Q: The target is the intracellular proteinase inhibitor BsuPI domain-containing protein from Halobacteria.

Target sequence: MTLESDVTATPGDGNVEFELTVRNPGDDPVDVTFRSGLKADFAVLEDDREIWRASDGRMFTQALQSETFESDSERAYSGGWPDPTPGYYTVVATLDIMEADVEARTDFSV

Starting minibinder: GVYLYFRLKLKDGTSKEIPLLETKNGDLDGDAEKKGNKYILTLTRKNSKVSDKDIKRLKQVAKQMKERFSDVKDVKVKKLSDNKLQMTIEKN

Backbone model:
């Protein structure tokens, strides 16, 4: 399992936009199975404490969903943190697949 | 069967996925709105009416949420129409 991931945080007008990019740098396709329709999630940490999570308060079904990352391909998954307070934070982005732990982190300020 | 779930983040940093009602071949839509310390969930049967079984189930879920989660102050269930139920979850 050789998926690579990166997350960006872009503060804007009244929110912070997050984008998780997951790519297959290898020569063979990688098949993944999502546990639910939530696919990706984003958590904001302040001093290593989780203060916000994108998936809180969402409804979904738990039907398994499959996707294939073709060789040298990538996919992006987005989220947003509304009405952030000024401060220094870390975003932790995860891809909710059965086959591997896919996570990316980056620091940002508001 | 396939259930419609609601995800609730707790103060201890964990999340719980709470099965609400069975979708019955995609016959169930869910909409959620967050207002302050409340989540307002609207559950809609698209091709049928809400049954007595649906109402009983959702009230049982409401009771269990109040009993199991200290973060949950109250949970109310009401029938909005022949095909819609509302669940209001109030947090501490």
């Amino acid at each position: 399992m050789t998926l690579e991931s990166d997350v960006t945080a872009t503060p804007g007008d009244g929110n912070v936009e997050f984008e998780l990019t997951v790519r297959n740098p290898g020569d063979d396709p990688v098949d993944v199975t999502f546990r639910s329709g939530l696919k990706a999630d984003f958590a904001v940490l302040e001093d290593d404490r989780e203060i916000w999570r994108a998936s809180d308060g969402r409804m979904f079904t738990q039907a398994l969903q499959s996707e294939t990352f073709e060789s040298d391909s990538e996919r992006a998954y987005s989220g947003g943190w509304p009405d952030p307070t000024p401060g220094y934070y870390t975003v932790v982005a995860t891809l909710d697949i059965m086959e591997a732990d896919v996570e990316a982190r980056t620091d940002f300020s508001v | 069967g396939v259930y419609l779930y609601f995800r609730l983040k707790l103060k201890d940093g964990t999340s719980k996925e709470i099965p609400l009602l069975e979708t019955k071949n995609g016959d169930l839509d869910g909409d959620a709105e967050k207002k302050g310390n409340k989540y307002i969930l609207t559950l809609t049967r698209k091709n049928s009416k809400v049954s007595d079984k649906d109402i009983k189930r959702l009230k049982q879920v409401a009771k269990q949420m109040k009993e199991r989660f200290s973060d949950v102050k109250d949970v109310k269930v009401k029938k909005l129409s022949d095909n819609k139920l509302q669940m209001t979850i109030e947090k501490n």

A: All structures and binding effects here are model predictions, so experiments might show something different.

Q: The first candidate is N47K, at a binder loop residue with no lasting target contact. What happens?

A: The mutation is predicted to be tolerated. Lys47 finds no steady partner either, which probably explains why the added charge matters little. The starting design remains the reference, the best so far, on which each candidate is built.

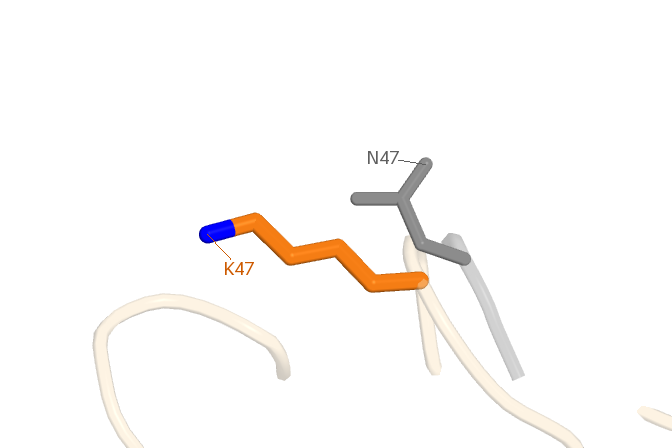
N47K, with no target residue near enough to draw; close-ups show old side chains in gray, new ones in orange and target residues in blue. The close-ups each come from a single predicted structure, whose polar contacts are dashed; only those that persist from model to model count as bonds in the text.

Q: What about R7D with G13H? In the binder's first strand, Arg7 forms a salt bridge with target Asp41, a hydrogen bond to Ser55, and backbone bonds with Gly57 and Arg58. Binder Gly13 grazes target Glu50.

A: Predicted affinity decreases sharply, and no reliable binding arrangement emerges. Aspartate may repel target Asp41, though the histidine could also contribute.

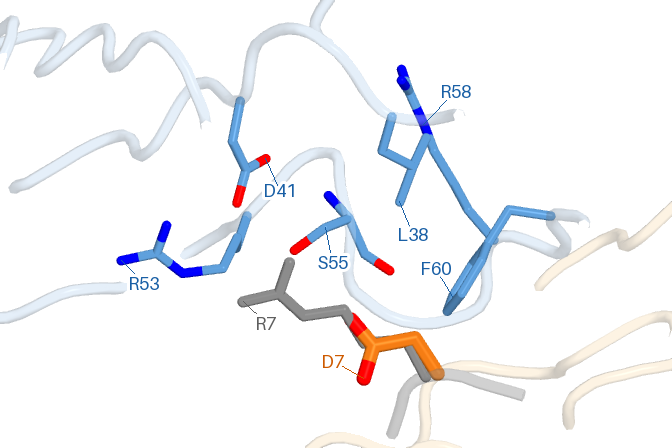
R7D beside target Asp41, Ser55 and Arg58.

Q: And R7Q alone, making that partner of target Asp41 neutral but still polar?

A: It is predicted to be damaging, leaving the binder's placement uncertain. Glutamine can form hydrogen bonds, so arginine's charge or reach seems to matter.

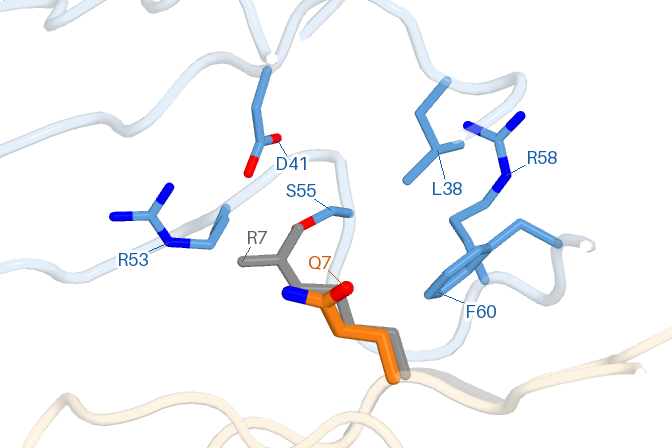
R7Q with target Asp41, Arg53 and Ser55.

Q: F6K with R7V changes the same arginine and its neighbor Phe6, which rests against target Gly57 and Met59. How does that fare?

A: The modelled interface deteriorates greatly, with no dependable docking. Valine cannot form a salt bridge, and lysine probably suits the nonpolar patch poorly, but their effects cannot be separated.

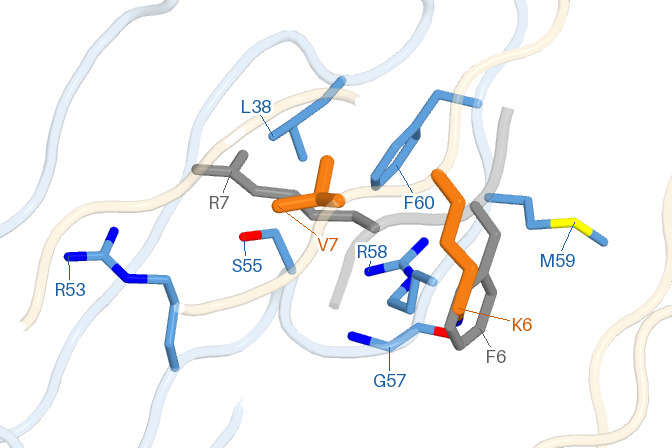
F6K and R7V near target Ser55, Gly57 and Met59.

Q: Next come L4Y, R7Y and A32V. Besides Arg7, these replace binder Leu4, which lies against target Met59 and Phe60, and third-strand Ala32, which skims target Gly57 and Met59.

A: Together they are predicted to be severely damaging, and the complex has no convincing geometry. Losing arginine is a likely cause, perhaps compounded by crowding around target Met59.

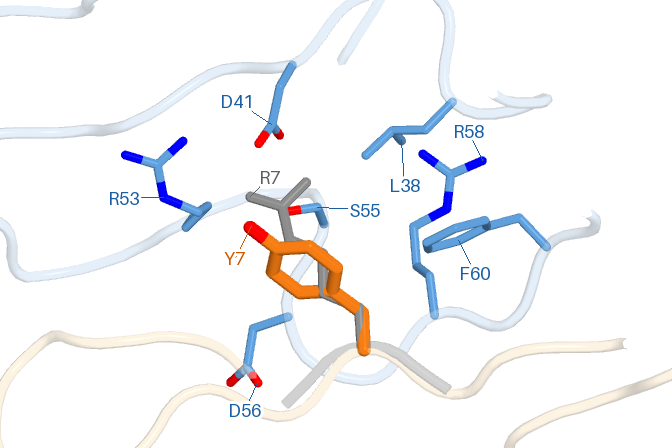
R7Y among target Leu38, Asp41 and Phe60.

Q: What do F6I and E17D do? Binder Phe6 contacts target Gly57 and Met59, while second-strand Glu17 touches target Phe60 and hydrogen bonds to Gln62.

A: Predicted affinity increases, making this the reference. Ile6 keeps both partners, and Asp17 retains only target Phe60. Binder Arg7 also loses its salt bridge and its hydrogen bond to target Ser55, so the contacts do not explain the gain.

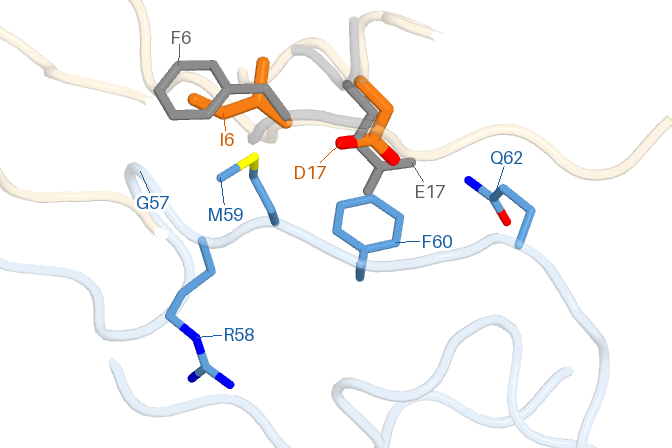
F6I and E17D with target Gly57, Met59, Phe60 and Gln62.

Q: Binder Arg7 now leans on target Leu38 and Ser55, keeping its backbone bonds, and binder Leu8 brushes target Asp56. What about R7L with L8Y?

A: The modelled interface deteriorates badly, and the binder cannot be placed reliably. Nonpolar packing apparently cannot replace arginine, although Tyr8 may share the blame.

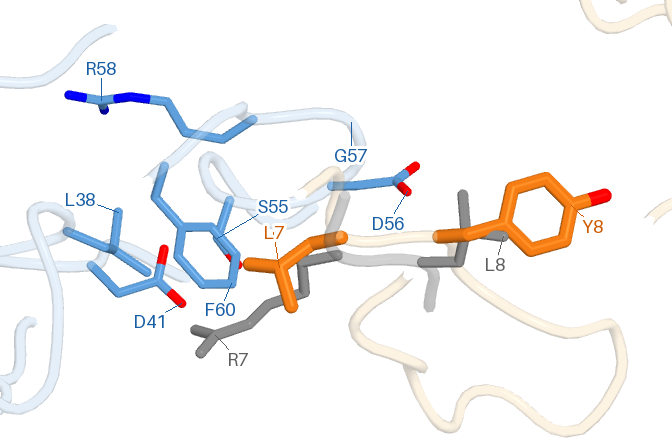
R7L and L8Y near target Leu38, Ser55 and Asp56.

Q: A32G and K34Y alter the binder's third strand, where Ala32 lightly touches target Gly57 and Met59, and Lys34 now just reaches target Asp56. The result?

A: Predicted affinity decreases. Tyr34 hydrogen bonds to target Asp56, but binder Tyr39 switches its bond from that residue to the target's Gly57 backbone, and binder Leu43 leaves target Met59. The new bond may merely replace an old one, while glycine may loosen the strand.

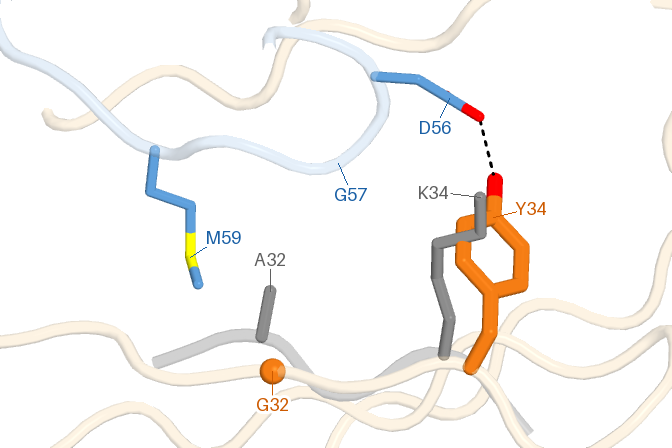
A32G and K34Y beside target Asp56, Gly57 and Met59.

Q: How about L8I, T23E and Y39I? Binder Leu8 and loop residue Thr23 graze target Asp56 and Thr61, respectively. Fourth-strand Tyr39 lies against target Gly57 and Asp56, hydrogen bonding to the latter.

A: This combination is predicted to be damaging. Ile8 and Glu23 remain marginal, and Ile39 keeps only target Gly57. Losing a polar partner for Asp56 is a plausible cause, though it is not isolated.

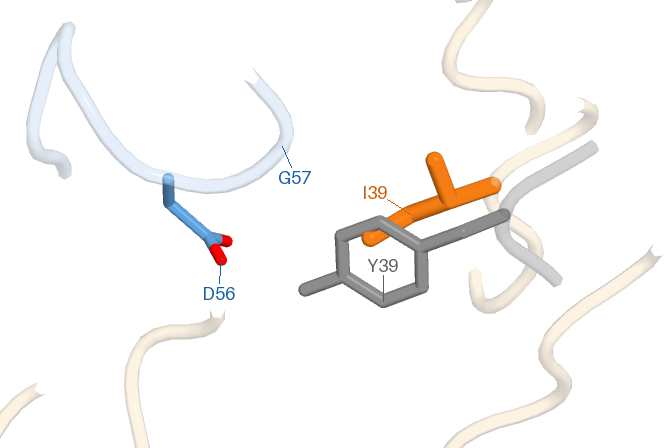
Y39I with target Asp56 and Gly57.

Q: Y3F removes a hydroxyl from first-strand Tyr3, which only skirts target Phe60, Thr61 and Gln62. Does it matter?

A: Predicted affinity is essentially unchanged. Phe3 makes the same faint contacts, suggesting the hydroxyl contributes little.

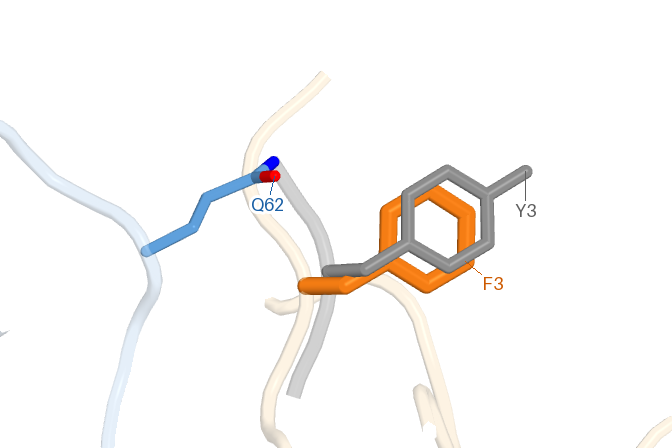
Y3F beside target Gln62.

Q: Consider K9R, K34H and Y39R. First-strand Lys9 forms a salt bridge with target Glu50, and all three binder residues meet target Asp56, Lys34 only faintly.

A: The modelled interface holds about level. Arg9 keeps the bridge, His34 bonds to the backbone of target Asp56, and Arg39 pairs with that aspartate's charge. Arg9 also approaches the target's positive Arg53, possibly offsetting any benefit.

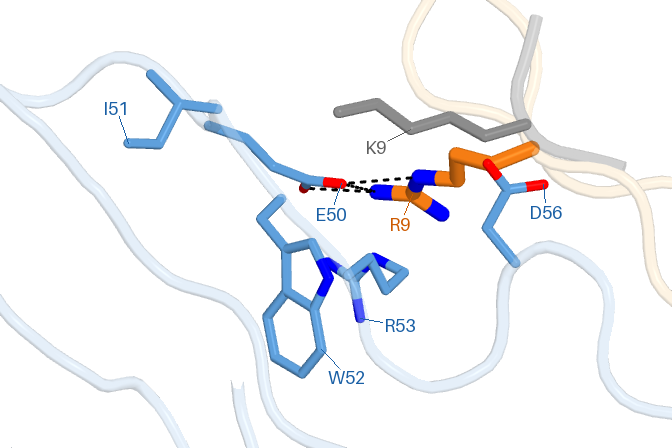
K9R near target Glu50, Arg53 and Asp56.

Q: K9M removes the charge facing target Glu50, and L43M changes a fourth-strand leucine touching target Met59. What follows?

A: The pair is predicted to be tolerated, without displacing the reference. Met9 lies against target Glu50, Trp52 and Asp56, and Met43 keeps the leucine's contact. Binder Arg7 regains its bridge to target Asp41, which may compensate for the lost one.

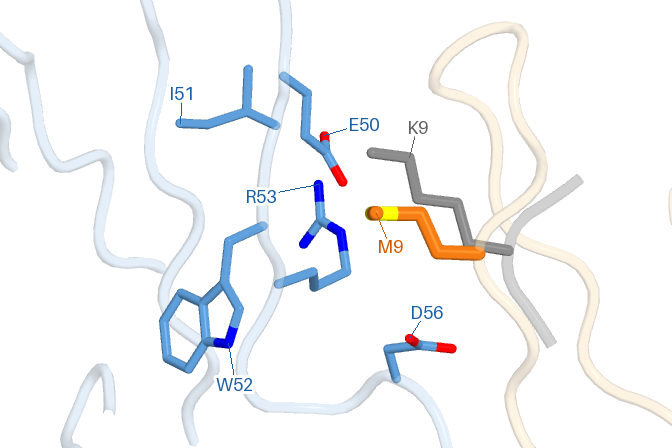
K9M with target Glu50, Trp52 and Asp56.

Q: And K9P with D31E? Binder Lys9 also bonds through its backbone to target Asp56, while third-strand Asp31 hardly reaches target Met59.

A: Predicted affinity stays about the same, so the reference stands. Pro9 simply rests on target Asp56, Glu31 stays peripheral, and binder Ser15 gains a hydrogen bond to that same Asp56. The lysine's bonds appear dispensable.

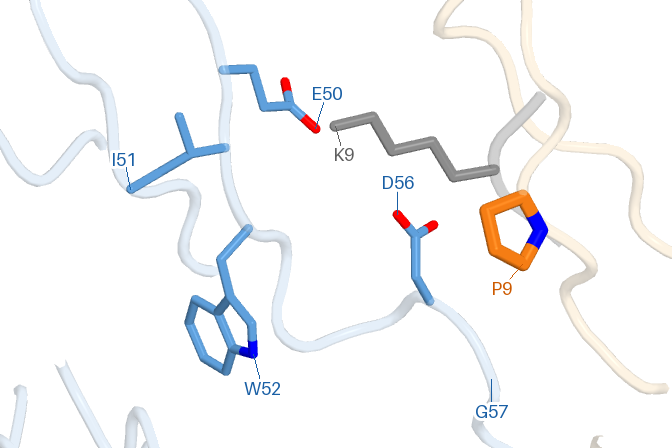
K9P near target Glu50 and Asp56.

Q: What about Y5I, K9P and S15R together? Binder Tyr5 pairs backbones with target Phe60 and contacts Phe60 and Gln62. Binder Lys9 bridges to target Glu50, and second-strand Ser15 has no steady partner.

A: The modelled interface improves greatly, and this becomes the reference. Ile5 preserves the tyrosine's contacts, and Pro9 touches target Asp56. Arg15 forms salt bridges with target Glu50 and Asp56, lying against Arg53 despite their like charges. Binder Tyr3 adds a backbone bond with target Gln62. The double bridge and longer strand pairing could both contribute.

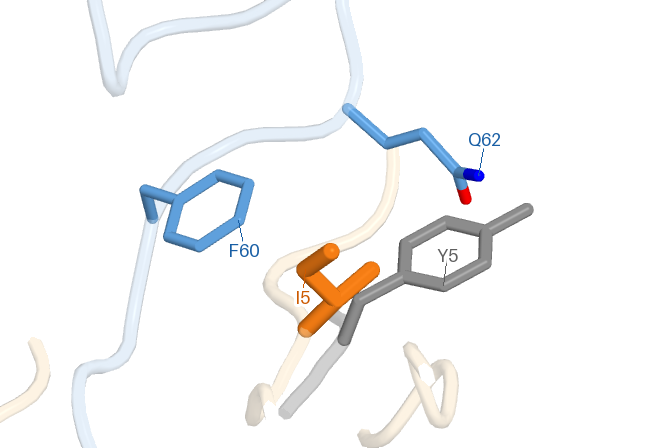
Y5I beside target Phe60 and Gln62.

Q: Binder Asp17 now makes only glancing contact with target Phe60. What does D17L do?

A: It is predicted to be strongly damaging. Leu17 still scarcely touches the ring. Binder Arg7 now bridges to target Asp56 and lies near the positive Arg53, while binder Arg15 loses its packing against that arginine. Asp17 may help position the binder's arginines, but this is tentative.

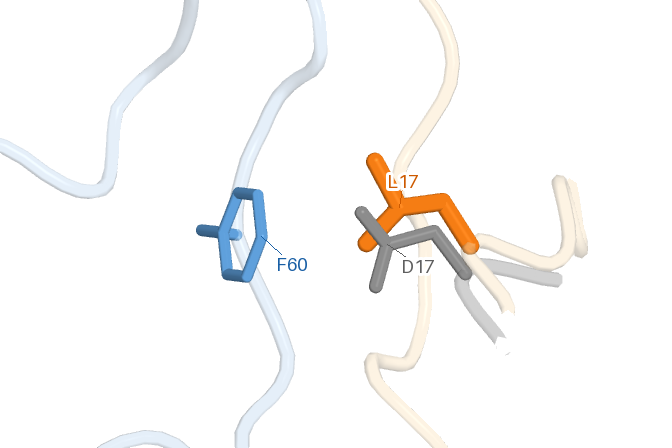
D17L with target Phe60.

Q: I6F restores the starting residue where binder Ile6 contacts target Gly57, Arg58 and Met59. How does it compare?

A: The mutation is predicted to be advantageous and is carried into the reference. Phe6 covers target Gly57 and Met59, and binder Arg7 gains contact with target Asp56. A flat ring may fit better over glycine. This hints that E17D drove the earlier paired gain, although the surrounding sequence has changed.

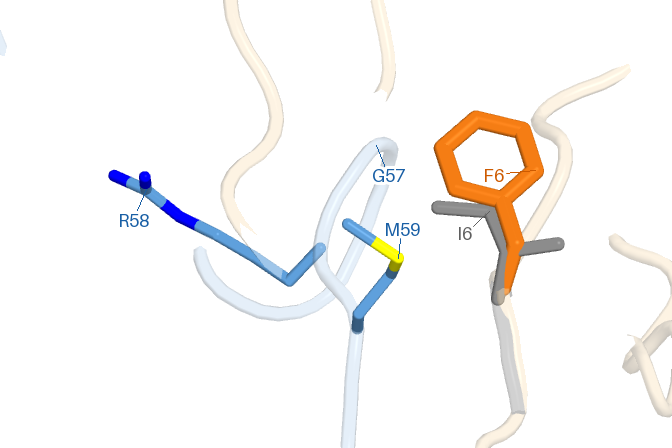
I6F against target Gly57, Arg58 and Met59.

Q: What about R15S, replacing the binder arginine that bridges target Glu50 and Asp56?

A: Predicted affinity decreases steeply. Ser15 offers just a hydrogen bond to target Asp56. This single mutation supports Arg15 as a major contributor, probably because it reaches both acids.

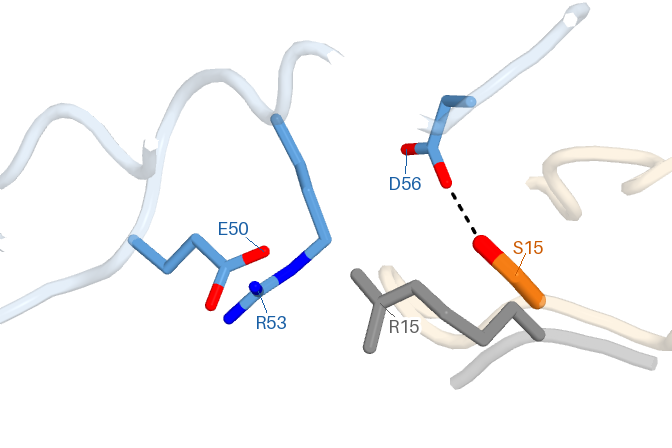
R15S near target Glu50, Arg53 and Asp56.

Q: And I5Y, T14K and D31E? Binder Ile5 contacts target Phe60 and Gln62, second-strand Thr14 has no stable contact, and binder Asp31 brushes target Met59.

A: These are predicted to be tolerated, with no clear gain. Tyr5 keeps the same partners, and Lys14 and Glu31 stay peripheral. Binder Tyr3 loses its backbone bond to target Gln62, suggesting that neither this bond nor Ile5 is essential.

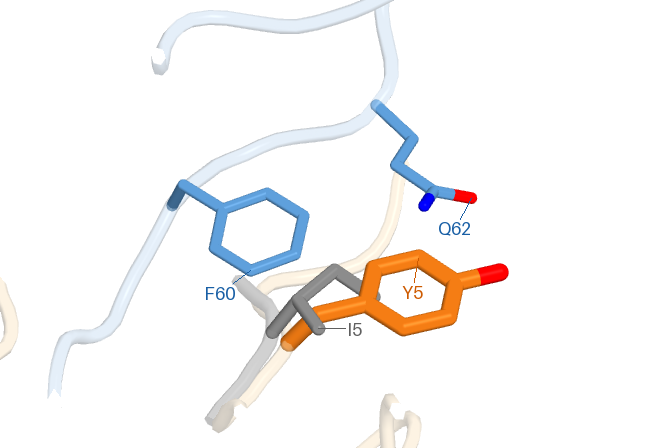
I5Y with target Phe60 and Gln62.

Q: Which design ranks best overall?

A: It is the reference established by I6F, which differs from the start by Y5I, K9P, S15R and E17D. Its predicted affinity is far higher, and its interface is modelled with confidence.

Final sequence: GVYLIFRLPLKDGTRKDIPLLETKNGDLDGDAEKKGNKYILTLTRKNSKVSDKDIKRLKQVAKQMKERFSDVKDVKVKKLSDNKLQMTIEKN

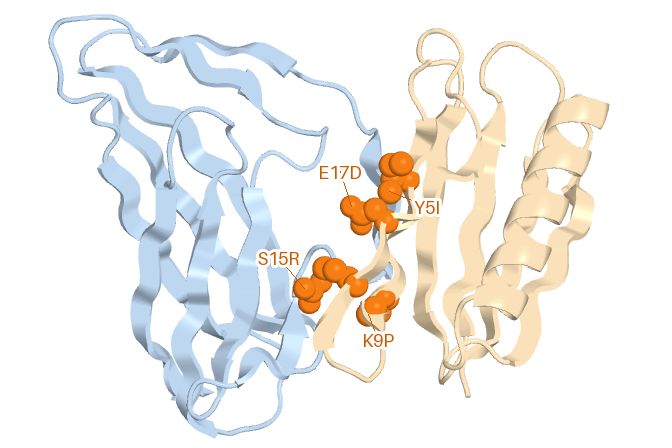
The whole final complex, with the target pale blue, the binder pale orange and side chains that differ from the start as orange spheres.

Q: What does this target want from a binder?

A: The predictions favor a binder strand that pairs backbones with target Gly57, Arg58 and Phe60, with nonpolar binder residues Leu4, Phe6 and Leu41 around target Met59. They favor arginine at binder position 7, facing target Asp41, and at 15, spanning target Glu50 and Asp56. Within the binder, position 17 prefers aspartate to leucine, position 5 accepts isoleucine or tyrosine, and position 9 is permissive.

They argue against replacing Arg7 or Arg15, or putting leucine at 17. Less certainly, since these mutations come in combinations, they also disfavor lysine at 6, glycine at 32 and isoleucine at 39.